# Designing a minibinder against a STAS/SEC14 domain protein

Let's begin with a phenylalanine. It sits on a helix of our target, a STAS/SEC14 domain-containing protein from Bacteroidota, and side chains from two helices of our 81-residue minibinder gather around it.

Here is the target: METIEVGKHCKITVIDHVPCIKIKWFGFPPSEEFKKGCNTALDLLVKYSFTKILTDNREAKVFAVEDQKWLNNEWLPKAQALGYRGSATLLPDDPFITFAIKNITAKRDPKMFATKFFTDEKEALRWLKQI

And here is the starting binder: NKEELKEKMKEIIKEEVAKFPELPKEVKKKIVKNAKKFVKSIIKEDKSPELQKKILKSFREELKLFLEYVAEKLKELEEKQ

The two are predicted to dock like this:
Amino acid sequence: METIEVGKHCKITVIDHVPCIKIKWFGFPPSEEFKKGCNTALDLLVKYSFTKILTDNREAKVFAVEDQKWLNNEWLPKAQALGYRGSATLLPDDPFITFAIKNITAKRDPKMFATKFFTDEKEALRWLKQI
Amino acid sequence: NKEELKEKMKEIIKEEVAKFPELPKEVKKKIVKNAKKFVKSIIKEDKSPELQKKILKSFREELKLFLEYVAEKLKELEEKQ
Repeated sequence: METIEVGKHCKITVIDHVPCIKIKWFGFPPSEEFKKGCNTALDLLVKYSFTKILTDNREAKVFAVEDQKWLNNEWLPKAQALGYRGSATLLPDDPFITFAIKNITAKRDPKMFATKFFTDEKEALRWLKQI
Repeated sequence: NKEELKEKMKEIIKEEVAKFPELPKEVKKKIVKNAKKFVKSIIKEDKSPELQKKILKSFREELKLFLEYVAEKLKELEEKQ
């Protein structure tokens, strides 16, 4: 199973049997690591012709507001054009961090993009496999 | 340094919560307690000055949005009675 570390705040894993790209965030990533992590995940998604991403935020804190804007306004439209169509997100048990994470994705069009939140990784992978 | 970041984040909690006098005291206490728990988790590691600025900005904006959300939901529950 292919795994790439992008600084100390990002770990990316290729999961062949779903299939999906898993991106795990730690702490509060600097903008350079955030952008590199997101772009590396997209490069792998394109390389393997995958369409689904599992985002593991269980050890994430908060993401910079400017990085959230970049993600939604620049990265996501590009990723969708390149085949990204399904997102599962693993949530921490902190209600403040959970709210912040859900707010990042609140404006996505559900007809164009499947999005679901989980606390259990096995359930998230099962759901991603079905869609 | 992490003591300076900690104190600035605590000031943000005080400032933003004070802007919501309509929230019940018990709700404010729970929000403050959770926000302080978040502060403790974020300051465990030293941060560069640039990252500290981004943390402070993002924390204030997310806390403001969270407080607005809670206030809106409580208002909706009252209107459904």

Every structure and binding effect we discuss comes from computation, with nothing measured.

That phenylalanine is the target's F96, with P95, I97, F99 and A100 in the same helix. Nearby, the target offers F28 on a loop and a stretch running from K61 to Q68. The binder meets these mainly with helices 2 and 3. In each round we make a substitution in the working design, our best so far, and compare the two.

## Round 1: L65F

With L65F, in binder helix 3, the design is predicted to bind more weakly. The leucine rests against the target's F99, whereas the variant cannot be placed reliably on the target. Pairing two rings sounds attractive, but phenylalanine may be too bulky here. We keep leucine.

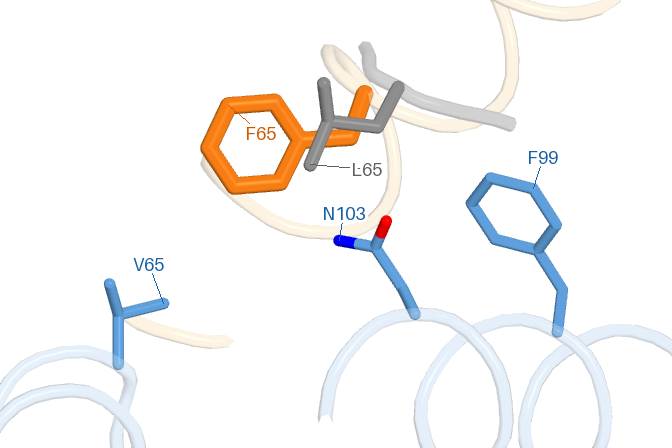
L65F beside target V65, F99 and N103, with the old side chain gray, the new one orange and target residues blue. Each close-up shows one of several predicted models, with close polar atoms joined by dashes; the description keeps to bonds found in a majority of the models.

## Round 2: E61P

E61P is also predicted to weaken binding. The binder's glutamate lies against target V65, and with proline the binding arrangement becomes uncertain. Proline lacks the backbone NH that a helix needs for hydrogen bonding, so it probably disturbs helix 3. Glutamate stays.

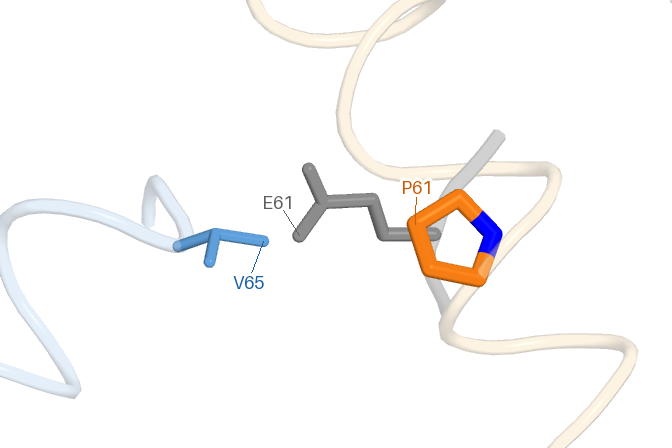
E61P near target V65.

## Round 3: E62D

Next door is E62D, and the prediction is weaker binding. Notice that the binder's E62 does two jobs: it hydrogen-bonds to target Q68 and nestles against F96 and A100. Aspartate keeps the charge but is one carbon shorter, perhaps too short to do both. No dependable model of the complex emerges, and we discard it.

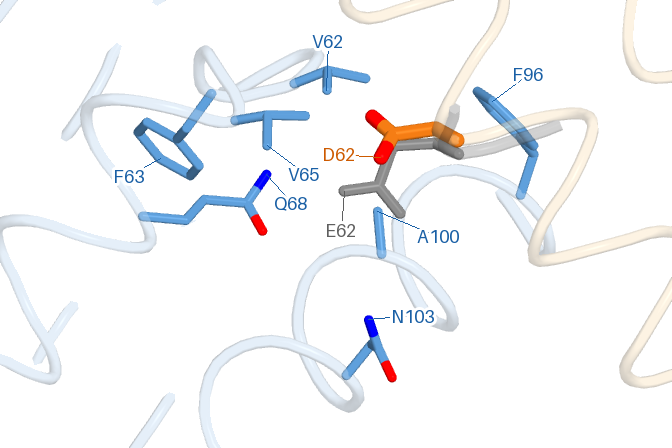
E62D with target Q68, F96, A100 and their neighbours.

## Round 4: E62N

E62N, too, is predicted to bind more weakly, again with an uncertain placement. Asparagine can form hydrogen bonds, but it is as short as aspartate. Since the charged and neutral replacements both fall behind, reach is the likely problem. We retain E62.

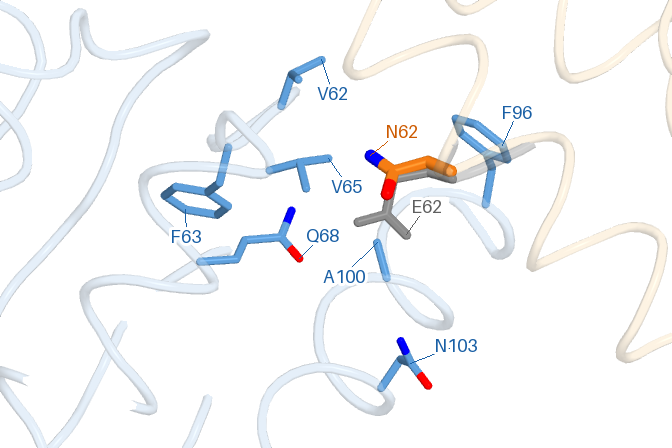
E62N with target Q68, F96, A100 and surrounding residues.

## Round 5: F66Y

With F66Y, further along helix 3, the binder is predicted to bind more tightly. Both rings lie against the target's F96 and F99, so the contacts don't explain the gain. Tyrosine's hydroxyl might suit a partly exposed edge of this patch, but that is conjecture. F66Y enters the working design.

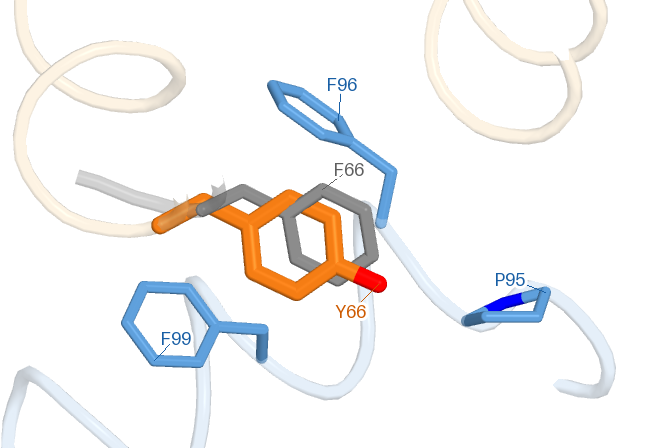
F66Y beside target P95, F96 and F99.

## Round 6: S58D

S58D is predicted to bind much more weakly. This helix 3 serine touches target F28 and hydrogen-bonds to the backbone of target V65. The aspartate variant finds no convincing position on the target. Plausibly, it pays to bury a charge while losing a hydroxyl that can donate a hydrogen bond. Serine remains.

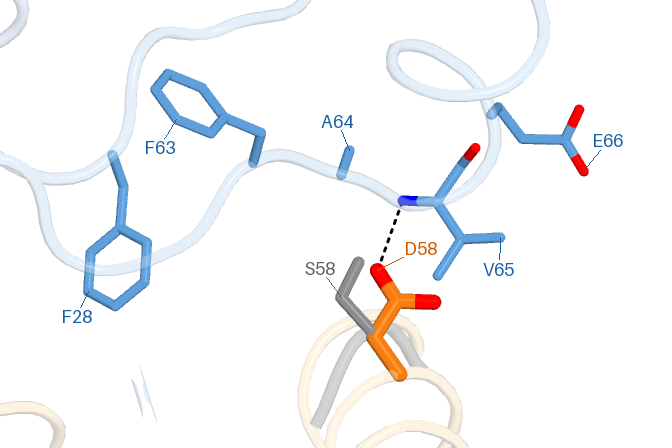
S58D among target F28, F63, A64, V65 and E66.

## Round 7: F38M

Over in helix 2, F38M gives weaker predicted binding. The binder's ring spans two parts of the site, touching the target's K61 and V62 as well as F96 and I97. Methionine leaves the placement in doubt. Although hydrophobic, it probably cannot fill that space as a broad, rigid ring does, and we keep F38.

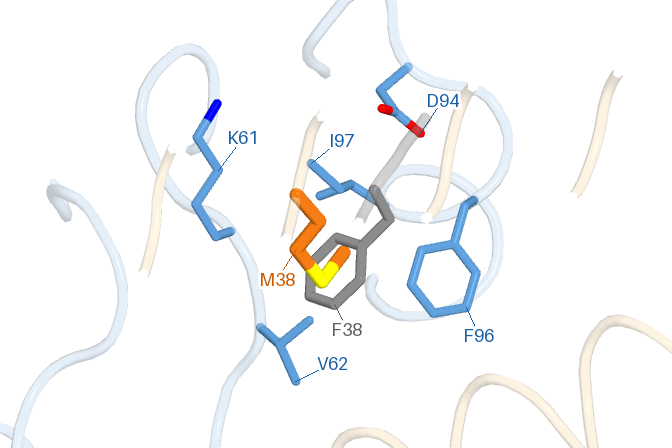
F38M among target K61, V62, D94, F96 and I97.

## Round 8: L65T

L65T leaves predicted binding about the same. Threonine touches target F99 just as leucine does. Taken with round 1, this suggests a position that tolerates a smaller, more polar side chain better than a larger one. With no gain, leucine stays.

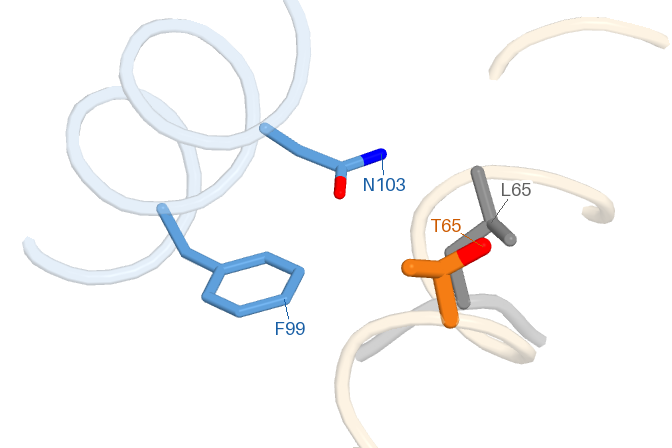
L65T beside target F99 and N103.

## Round 9: F59L

After F59L, in helix 3, the design is predicted to bind more weakly. The binder's phenylalanine sits against target F96, while leucine only grazes it. The smaller side chain probably leaves a gap, so we hold on to the ring.

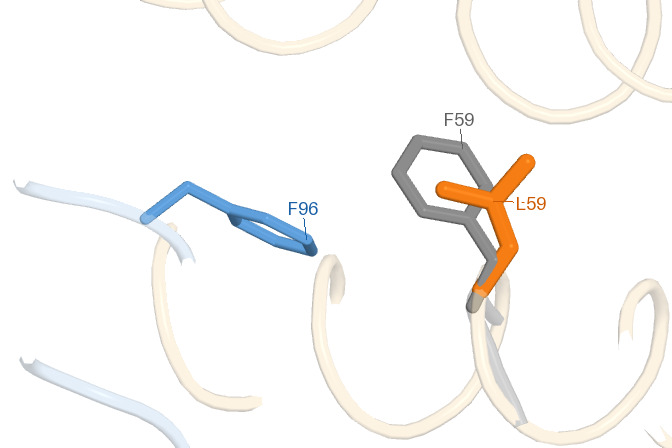
F59L next to target F96.

## Round 10: E62D

We return to E62D, now with Y66 in the binder, and predicted binding is again weaker. This time we can inspect the contacts. Aspartate still touches target F96 and A100, but the hydrogen bond to Q68 is gone. That supports our inference about reach, and glutamate stays.

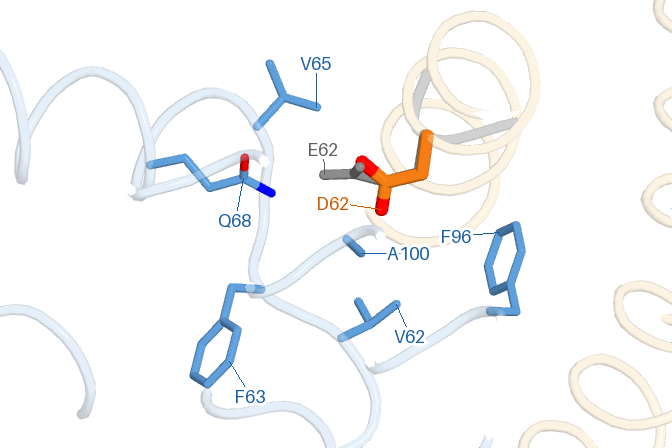
E62D with target Q68, F96, A100 and nearby residues.

## Round 11: Y66L

Y66L is predicted to bind about as tightly as the working design. Leucine still meets target F96 and F99, so an aromatic ring seems dispensable here. Elsewhere, binder S41 loses touch with target K61, and binder L65 with F99, at no evident net cost. We continue with tyrosine.

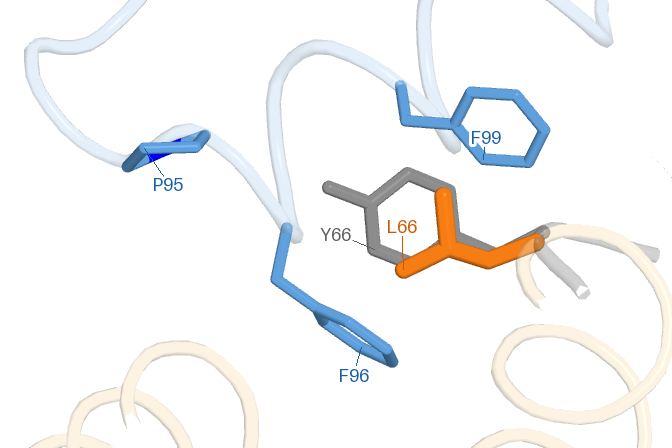
Y66L beside target P95, F96 and F99.

## Round 12: S41Q

For S41Q, in helix 2, the prediction is weaker binding. The binder's small serine sits against target K61, and with glutamine we get no trustworthy arrangement. The longer side chain may crowd that lysine. We leave serine in place.

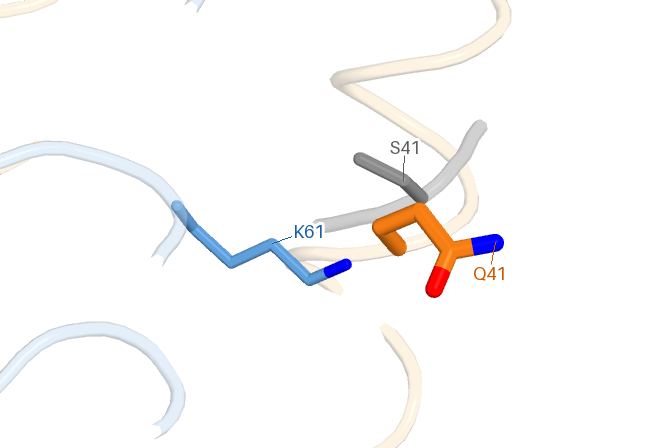
S41Q next to target K61.

## Round 13: Y66I

Y66I is predicted to bind more weakly. Isoleucine still reaches target F96 and F99, but binder S41 parts from target K61, and binder S58 loses its hydrogen bond to the backbone of target V65. Why should leucine be tolerated and its isomer not? Isoleucine branches right beside the backbone, which may shift how helix 3 sits. Tyrosine is retained.

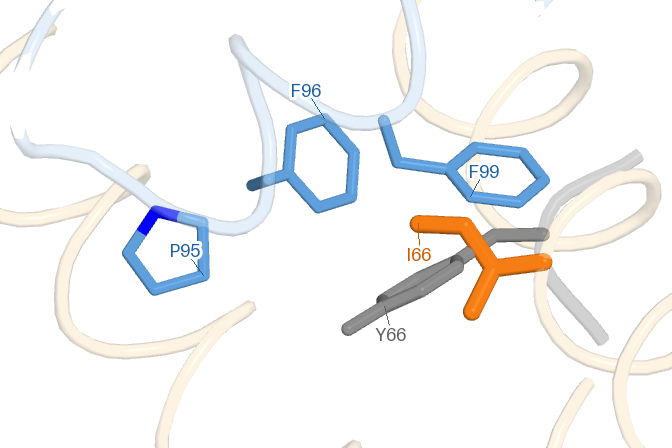
Y66I beside target P95, F96 and F99.

## Round 14: S58T

With S58T, the design is predicted to bind much more tightly. Threonine preserves the contact with target F28 and the hydrogen bond to the backbone of target V65, and now also fits against the target's V62, A64 and V65. Binder K57 gains contact with that same V65.

The chemical difference is just a methyl group. It probably fills a small hydrophobic space while keeping the hydroxyl that aspartate removes. We carry S58T forward.

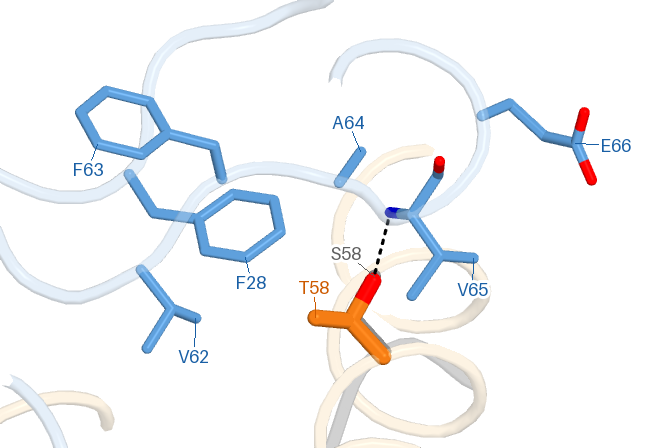
S58T among target F28, V62, F63, A64, V65 and E66.

## Round 15: F59W

F59W brings a large drop in predicted binding. Phenylalanine meets target F96, while the tryptophan variant has no reliable placement. Recall that leucine hardly reaches F96. Tryptophan probably overfills the same space, suggesting a narrow size preference. F59 stays.

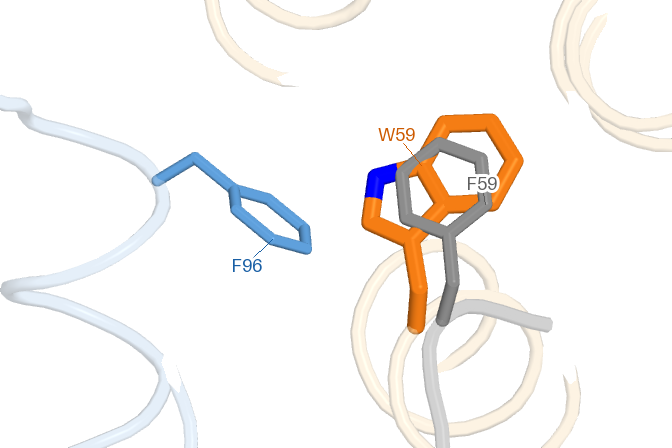
F59W next to target F96.

## Round 16: I55L

I55L, in helix 3, is predicted to tighten binding. Both side chains touch target F28, and the contact changes lie elsewhere. Binder S41 now hydrogen-bonds to target K61, while binder E45 makes a salt bridge with target K8, as in the starting design, and a hydrogen bond to H9. Meanwhile, the binder's I42 and T58 lose contact with F28.

Leucine's shape may let the binder settle slightly differently, favoring those polar pairings. I55L joins the working design.

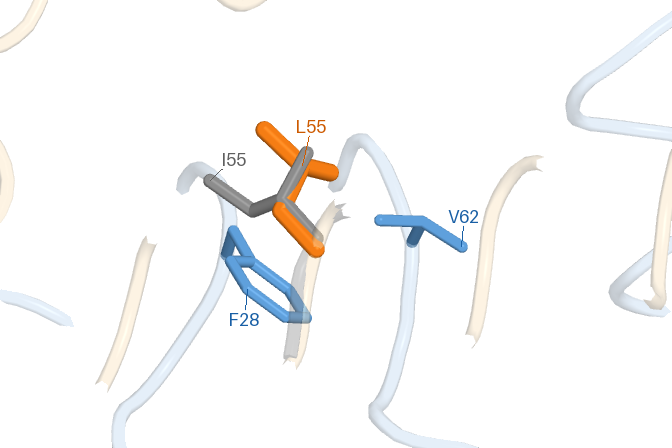
I55L beside target F28 and V62.

## Round 17: L63I

Predicted binding is essentially unchanged by L63I. Either isomer touches target F96 from helix 3, so this binder position appears indifferent to where the side chain branches. We keep leucine.

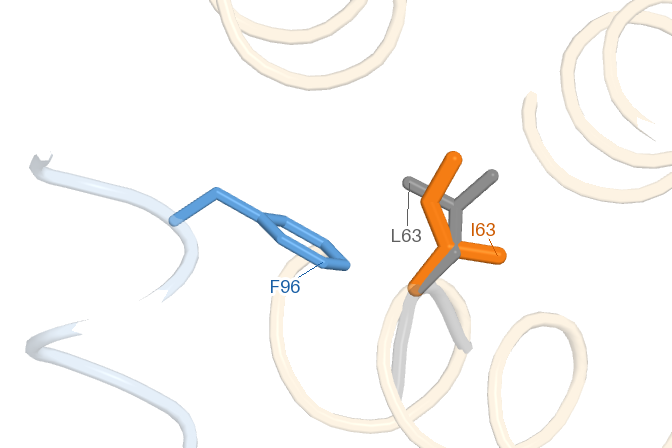
L63I next to target F96.

## Round 18: A35M

With A35M, in helix 2, the binder is predicted to bind more tightly. Alanine has no consistent contact with the target, whereas the long, flexible methionine reaches F96, probably covering more of its hydrophobic ring. Binder I42 regains target F28, binder E45 settles against target H9, and binder Y66 picks up target P95, although binder L63 loses F96. We adopt A35M.

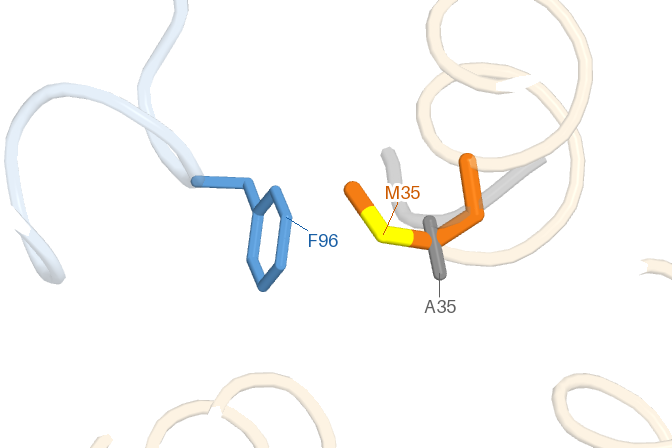
A35M next to target F96.

## What this target wants

Our best design carries A35M+I55L+S58T+F66Y. It is predicted to bind much more tightly than the starting binder, and its interface is modelled with confidence.

Here is its sequence: NKEELKEKMKEIIKEEVAKFPELPKEVKKKIVKNMKKFVKSIIKEDKSPELQKKLLKTFREELKLYLEYVAEKLKELEEKQ

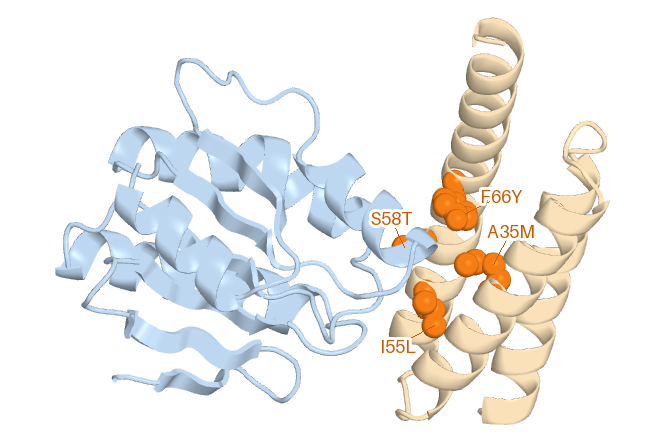
The whole final complex, with the target pale blue, the binder pale orange and side chains that differ from the start as orange spheres.

So we come back to the target's F96. The predictions favor surrounding it with well-fitted hydrophobic side chains: methionine at binder position 35 and phenylalanines at 38 and 59. Tyrosine at 66 extends the cover to target P95 and F99, and leucine does about as well there. Binder positions 63 and 65 allow some latitude, accepting isoleucine and threonine respectively.

Beside that patch, the predictions favor threonine at binder position 58, which combines a hydrogen bond to the backbone of target V65 with a snug methyl group, and glutamate at 62, long enough to reach target Q68. Leucine suits binder position 55, against target F28. Serine at 41 pairs with target K61, and the binder's E45 and K57, never varied here, form salt bridges with target K8 and E66.

Finally, the predictions argue against extra bulk at binder positions 41, 59 and 65, against giving up the rings at 38 and 59, and against shortening 62. They also disfavor aspartate at 58, proline at 61 and isoleucine at 66. What they favor throughout is a side chain whose size and shape match the space, with its polar group within reach of a partner.